Student: The target is a YbgA family protein from Clostridium thailandense: MIDKAERKRIEEEWAKYKYCIMERSYKFYKEISKSLSHSNISYEQFIGQINQFMSIKTDKSQILNTIYHVWGYFKKIASEEEKKQVLILINKYKNNQCSEREIKTLLYQYALKYNVTYLINSYYFNK

The starting nanobody, numbered sequentially along the chain, is: QVQLVETGGGLVQTGGSLRLSCKASGRTDDILIMGWFRQAPGKERDFVAKILSGLDITTYADSVKGRFTISRDNASNMVYLLMNNLKPEDTAVYYCAATEFGYTRNERPEQYDYWGQGTQVTVSS

This is the structural model for those sequences.
């Protein structure tokens, strides 16, 4: 059984990894999210799982799904011009005309502009 | 853990209009797509329309384009289907559906995680 401090540490670190895991597998994202509600894994076991899942190759459909979820943080605050810019990049990405990095760069700029701390602290935007 | 409840079905004459509503409740934070399917007697569930949350990307079946409009109220977790210029072939049970995964093209019922109980729409001549 793990104590409350270790559980809090796991939950805080999960918040930083969740979009990294989601763009690799939405299924694994859901499984980890569910298991953290129902089980007492140790921090070491948790990080071991994260490292294993981080080795999974991303693909275009998982990447797009994650972009749509991350956009949710901006849907009520972004301007129509900013929404249009994201849609342009998404369409280019679907047509192999820009990279995922270009979309992540734009989303990170919006996170900073709107002070969306959850996204600013996410490993999703790391290289 | 997501519940969907449809309202607004009924009997309407050819050329008439009807608005269906779907209320989503429960753990809705991860729902990306909500949509409508319909099932006529003896037929399979057919795609009608969907809307992607946040970006408001909409998709319609060819048979309803220009007549039906899907919309979403961000504040209330409500999705609407406004059906204009109704025809007898629109007669069906209409189902609200939702999914957490954002597909590029997805018009198949198997790709939706949550379903309402359905509401009957009958269009008389």
């Amino acid at each position: 059984m793990i104590d409350k401090a270790e559980r809090k540490r796991i939950e805080e670190e999960w918040a930083k990894y969740k979009y990294c895991i989601m763009e690799r597998s939405y299924k694994f994202y859901k499984e980890i999210s569910k298991s953290l509600s129902h089980s007492n894994i140790s921090y070491e076991q948790f990080i071991g799982q994260i490292n294993q899942f981080m080795s999974i190759k991303t693909d275009k459909s998982q990447i797009l799904n994650t972009i749509y979820h991350v956009w949710g943080y901006f849907k009520k605050i972004a301007s129509e011009e900013e929404k249009k810019q994201v849609l342009i990049l998404i369409n280019k990405y679907k047509n192999n005309q820009c990279s995922e990095r270009e979309i992540k760069t734009l989303l990170y700029q919006y996170a900073l502009k709107y002070n969306v701390t959850y996204l600013i602290n996410s490993y999703y935007f790391n290289k | 853990q997501v519940q969907l409840v449809e309202t607004g079905g009924g009997l309407v004459q050819t050329g008439g209009s009807l608005r269906l509503s779907c209320k989503a409740s429960g753990r809705t934070d991860d729902i990306l797509i909500m949509g409508w399917f319909r099932q006529a007697p003896g037929k399979e569930r057919d795609f009608v329309a969907k809307i992607l949350s946040g970006l408001d990307i909409t998709t319609y079946a060819d048979s309803v384009k220009g007549r039906f409009t899907i919309s979403r109220d961000n504040a209330s977790n409500m999705v609407y289907l406004l059906m204009n210029n109704l025809k007898p072939e629109d007669t069906a049970v209409y189902y609200c559906a939702a999914t957490e995964f954002g597909y590029t093209r997805n018009e198949r019922p198997e790709q939706y995680d949550y379903w309402g109980q359905g509401t009957q729409v009958t269009v008389s001549s």

Tutor: Every structure and binding outcome here is a computed prediction rather than a measurement.

Student: In the first trial, does the D30→N, L32→F variant hold the target more tightly?

Tutor: Seemingly not; its predicted grip is far looser, with no reliable pose. In the binder's CDR1, D30 only grazes the target, while L32 rests against target Y68 and H69. A larger ring may crowd that spot, but the lost charge could also matter.

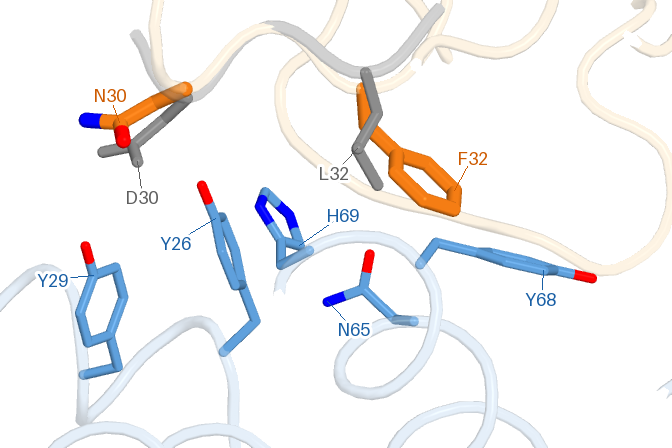
D30→N and L32→F laid onto the earlier pose near target Y26, Y68 and H69, with old side chains gray, new ones orange and target residues blue. Each close-up shows one of several predicted models, with close polar atoms joined by dashes; the text follows the consensus of the predictions, so the two can differ.

Student: If we swap in G54→V and E100→D, does the hold change?

Tutor: Yes, it is predicted to improve, and this becomes the working design. In CDR2, V54 keeps glycine's backbone hydrogen bond to target W71 and adds packing against Y68, W71 and K75, plausibly filling empty space. In CDR3, D100 still bonds to target Y26 and H69, though this model lacks E100's salt bridge to K30. Neither mutation can be credited alone.

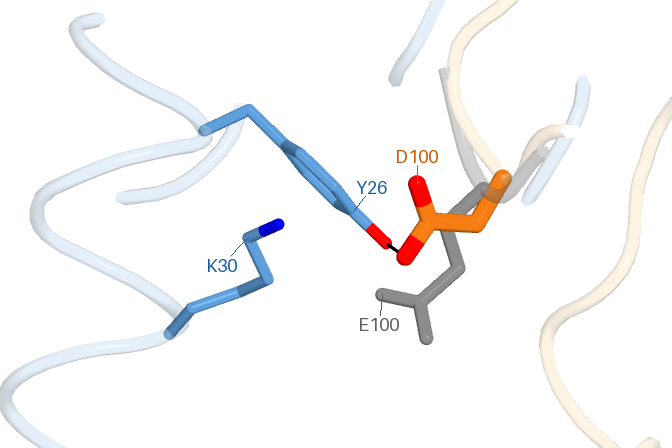
E100→D beside target Y26 and K30.

Student: How do S53→T and Y103→G compare with the working design?

Tutor: They probably outperform it, and both carry forward. Position 53 in CDR2 has no stable target contact either way. In CDR3, Y103 has none either, and G103 just brushes target S61, L64 and N65. Glycine might let the loop settle, but the contacts don't explain the gain.

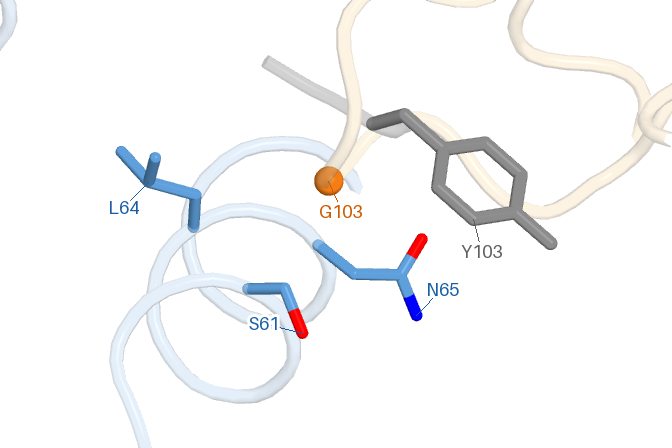
Y103→G near target S61, L64 and N65.

Student: Do L52→I and F101→M weaken or strengthen binding?

Tutor: They weaken it greatly in the prediction, leaving no trustworthy pose. Binder L52 leans on target Y68, and F101 lies against Y26, S61, Q62 and N65. Isoleucine branches closer to the backbone, and methionine replaces a flat ring with a flexible chain, so either could spoil the fit.

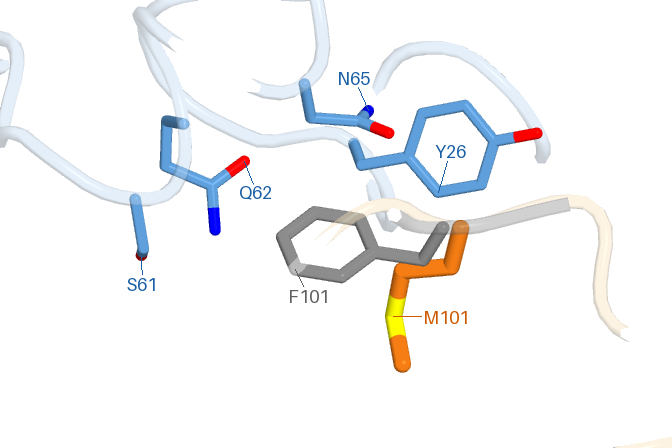
F101→M laid onto the earlier pose among target Y26, S61, Q62 and N65.

Student: With F101→Y and G103→L, is binding tightened or loosened?

Tutor: Loosened, by the look of the model. Y101 still packs against target Y26 and N65 and gains a hydrogen bond to Q62, but loses the packing on S61 and Q62. L103 only skims S61. The hydroxyl may displace the ring, or leucine may hinder the loop.

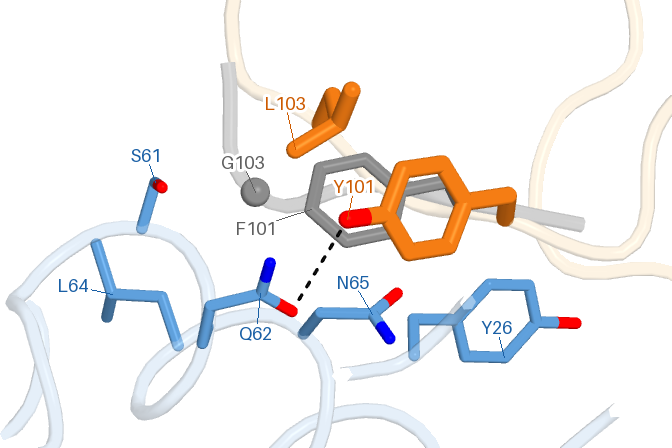
F101→Y and G103→L near target Y26, S61, Q62, L64 and N65.

Student: How does the L32→E, L55→I variant stack up?

Tutor: Far behind the working design, with no dependable pose predicted. Binder L55 nestles against target Y68, W71, K83 and L87, and its backbone bonds to K83. Isoleucine may fit that largely greasy patch poorly, while glutamate puts a charge where L32 covers target Y68 and H69.

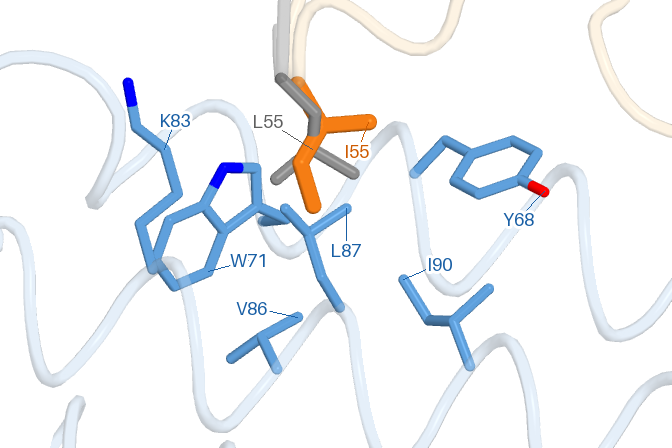
L55→I near target Y68, W71, K83 and L87.

Student: Does the F101→W, T104→S variant hold on more tightly?

Tutor: Seemingly not; the predicted grip is much looser, and the binder shifts. W101 leaves the Y26 site for the target's R101, K104, F125, N126 and K127. Binder T104 grazes target S61, whereas S104 grazes Y108 and I120. Tryptophan may be too large for the original site, though it isn't tested alone.

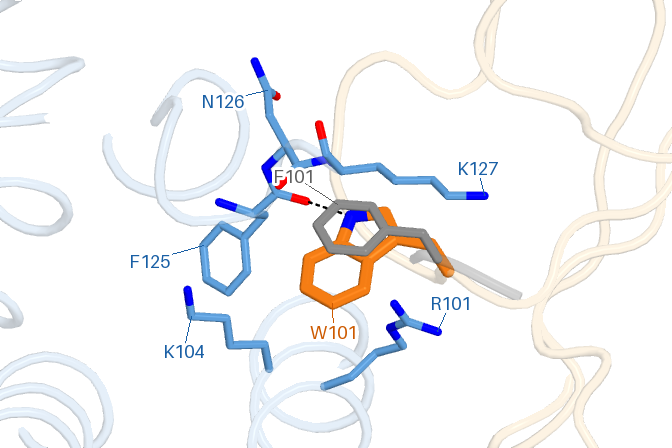
F101→W, with the old binder laid onto the new pose, near target R101, K104, F125, N126 and K127.

Student: If we swap in D30→Y and D100→F, is the hold any different?

Tutor: Yes, the prediction has it losing hold badly, with no credible pose. Binder D30 merely brushes target H69, but D100 hydrogen-bonds to Y26 and, in the current working design, forms a salt bridge with K30. Phenylalanine's side chain can do neither, a plausible cause of the loss.

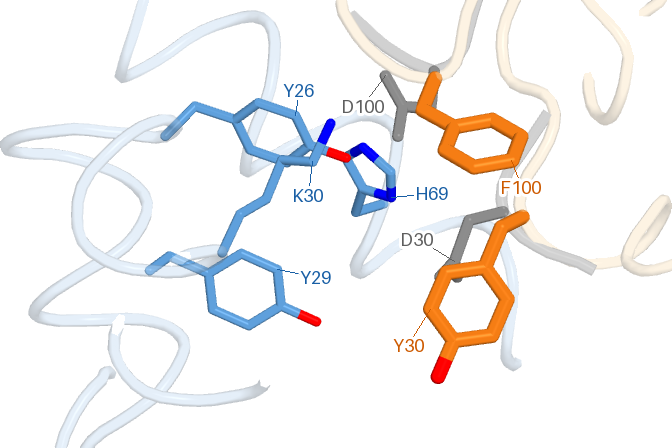
D100→F and D30→Y laid onto the earlier pose near target Y26, Y29, K30 and H69.

Student: How do L32→R and L55→I fare against the working design?

Tutor: They probably underperform it by a wide margin, and no pose is convincing. The leucines' packing around target Y68 is again at stake. Either charge at 32 does badly, but both come paired with I55, which could itself be responsible.

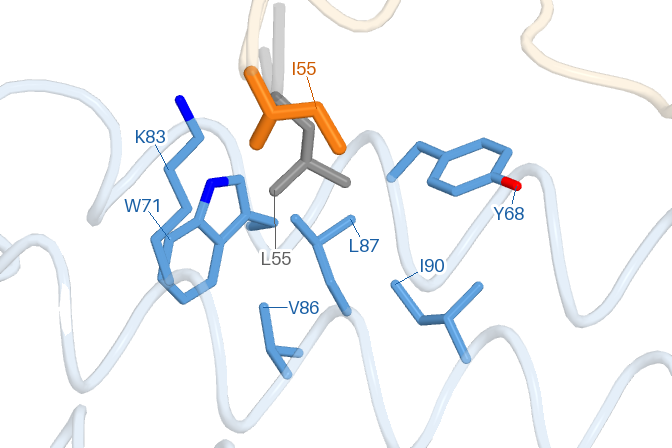
L55→I laid onto the earlier pose near target Y68, W71, K83 and L87.

Student: Do I57→E and D100→I weaken or strengthen binding?

Tutor: They sharply weaken predicted binding, and the pose becomes uncertain. I57 in CDR2 touches target L87, a nonpolar partner ill suited to glutamate. Isoleucine at 100 removes the acid that pairs with target K30. Both look like chemical mismatches.

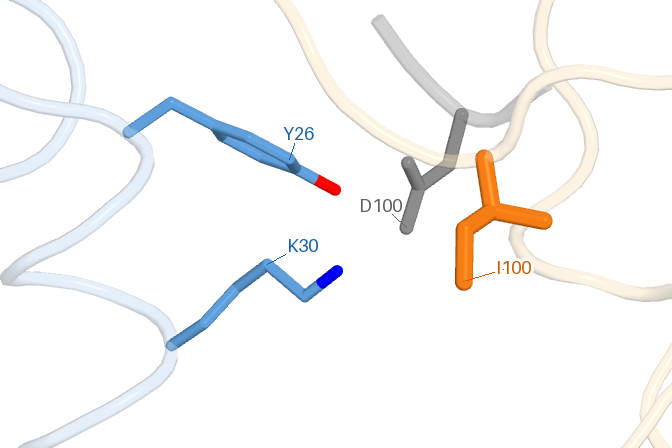
D100→I laid onto the earlier pose beside target Y26 and K30.

Student: With D30→V and I57→L, is binding tightened or loosened?

Tutor: Much loosened, by the look of the prediction, which finds no reliable pose. Leucine keeps I57's greasy character next to target L87, and binder D30 only brushes H69, so the contacts don't explain so large a drop.

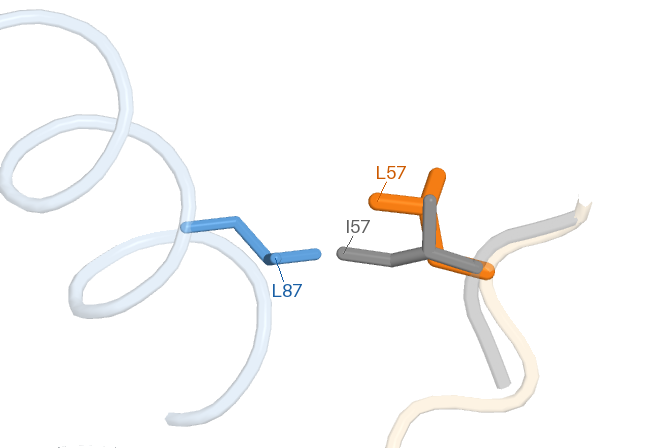
I57→L laid onto the earlier pose beside target L87.

Student: Where does the V54→A, D100→E variant stand?

Tutor: Roughly level in predicted binding, so the working design stays. A54 keeps the backbone bond to target W71 but gives up valine's packing. E100 retains the links to target Y26, K30 and H69, apart from a backbone bond to Y26, and binder T53 gains a backbone bond to target K75. Gains and losses may cancel.

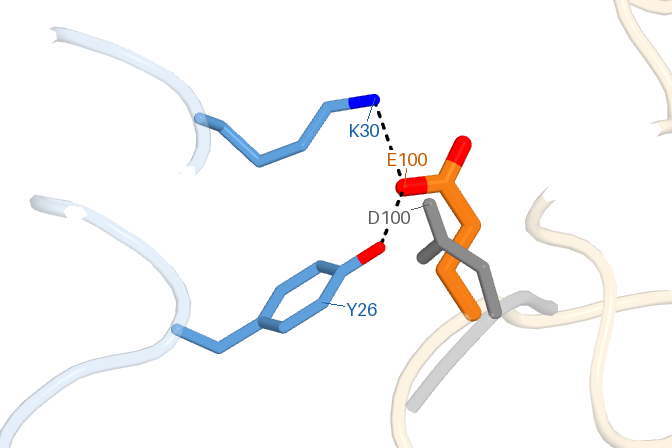
D100→E beside target Y26 and K30.

Student: Does the D100→E, T104→I variant hold on more tightly?

Tutor: Seemingly yes, so it becomes the working design. E100 again engages target Y26, K30 and H69, this time with V54 in place. I104 only grazes target S61, as threonine does. The contacts don't reveal which mutation drives the predicted gain.

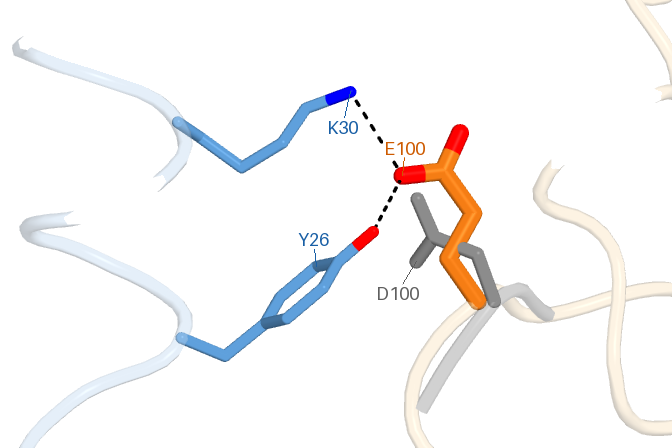
D100→E next to target Y26 and K30.

Student: If we swap in F101→L and G103→N, does the hold change?

Tutor: Yes, it is predicted to slip a long way. L101 reaches only target Y26, losing S61, Q62 and N65, while N103 just brushes S61 and N65. Leucine probably covers too little of the surface that the ring spans, though asparagine may contribute.

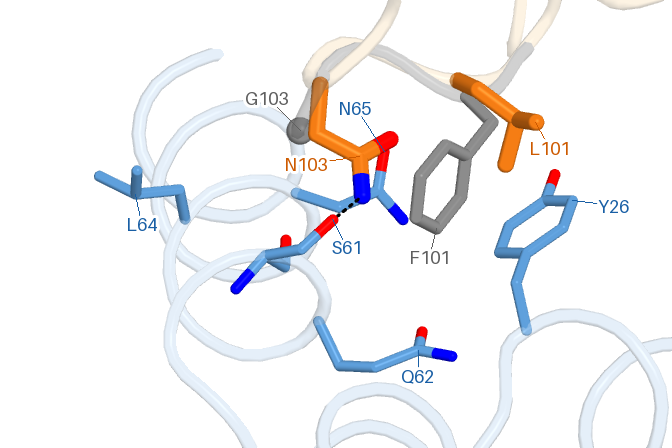
F101→L and G103→N near target Y26, S61, Q62, L64 and N65.

Student: How do D30→Y and E100→Q compare with the working design?

Tutor: They probably fall far short, and no pose is dependable. In this working design, binder D30 and E100 both form salt bridges with the target's K30. Glutamine keeps glutamate's shape without its charge, and tyrosine is also neutral, so that lysine would lose both partners.

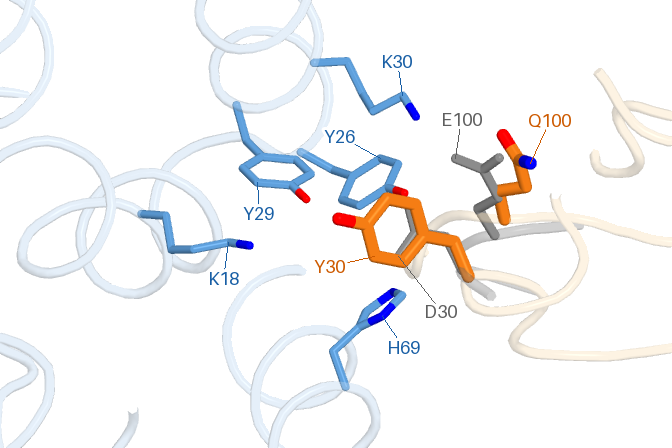
E100→Q and D30→Y laid onto the earlier pose near target Y26, K30 and H69.

Student: Which design is best overall?

Tutor: The one carrying S53→T, G54→V, Y103→G and T104→I, with position 100 back at glutamate. It is predicted to bind far better than the start, with a confidently modelled interface: QVQLVETGGGLVQTGGSLRLSCKASGRTDDILIMGWFRQAPGKERDFVAKILTVLDITTYADSVKGRFTISRDNASNMVYLLMNNLKPEDTAVYYCAATEFGGIRNERPEQYDYWGQGTQVTVSS

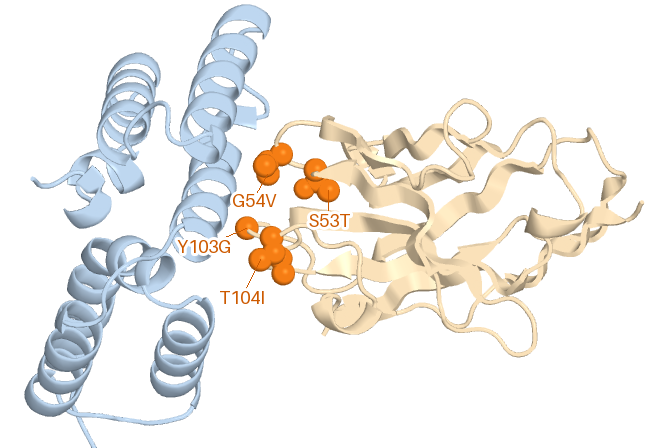
The final complex, with the target pale blue, the binder pale orange and side chains that differ from the start as orange spheres.

Student: What does this target want from a binder?

Tutor: The predictions favor nonpolar side chains along the target's helical surface at Y68, W71 and L87, supplied by binder L32, L52, V54, L55 and I57. They favor acids facing the lysines: D30 and either glutamate or aspartate at 100 near target K30, and D56 at target K83. In CDR3, they favor phenylalanine at 101, spanning target Y26, S61, Q62 and N65, followed by G102, whose backbone bonds to N65, and glycine at 103.

They disfavor removing the acids at 30 and 100, replacing F101, or putting charges on the nonpolar patch. Even swaps between leucine and isoleucine appear only in variants predicted to bind far worse. Since the mutations all come in pairs, these preferences for single positions remain inferences.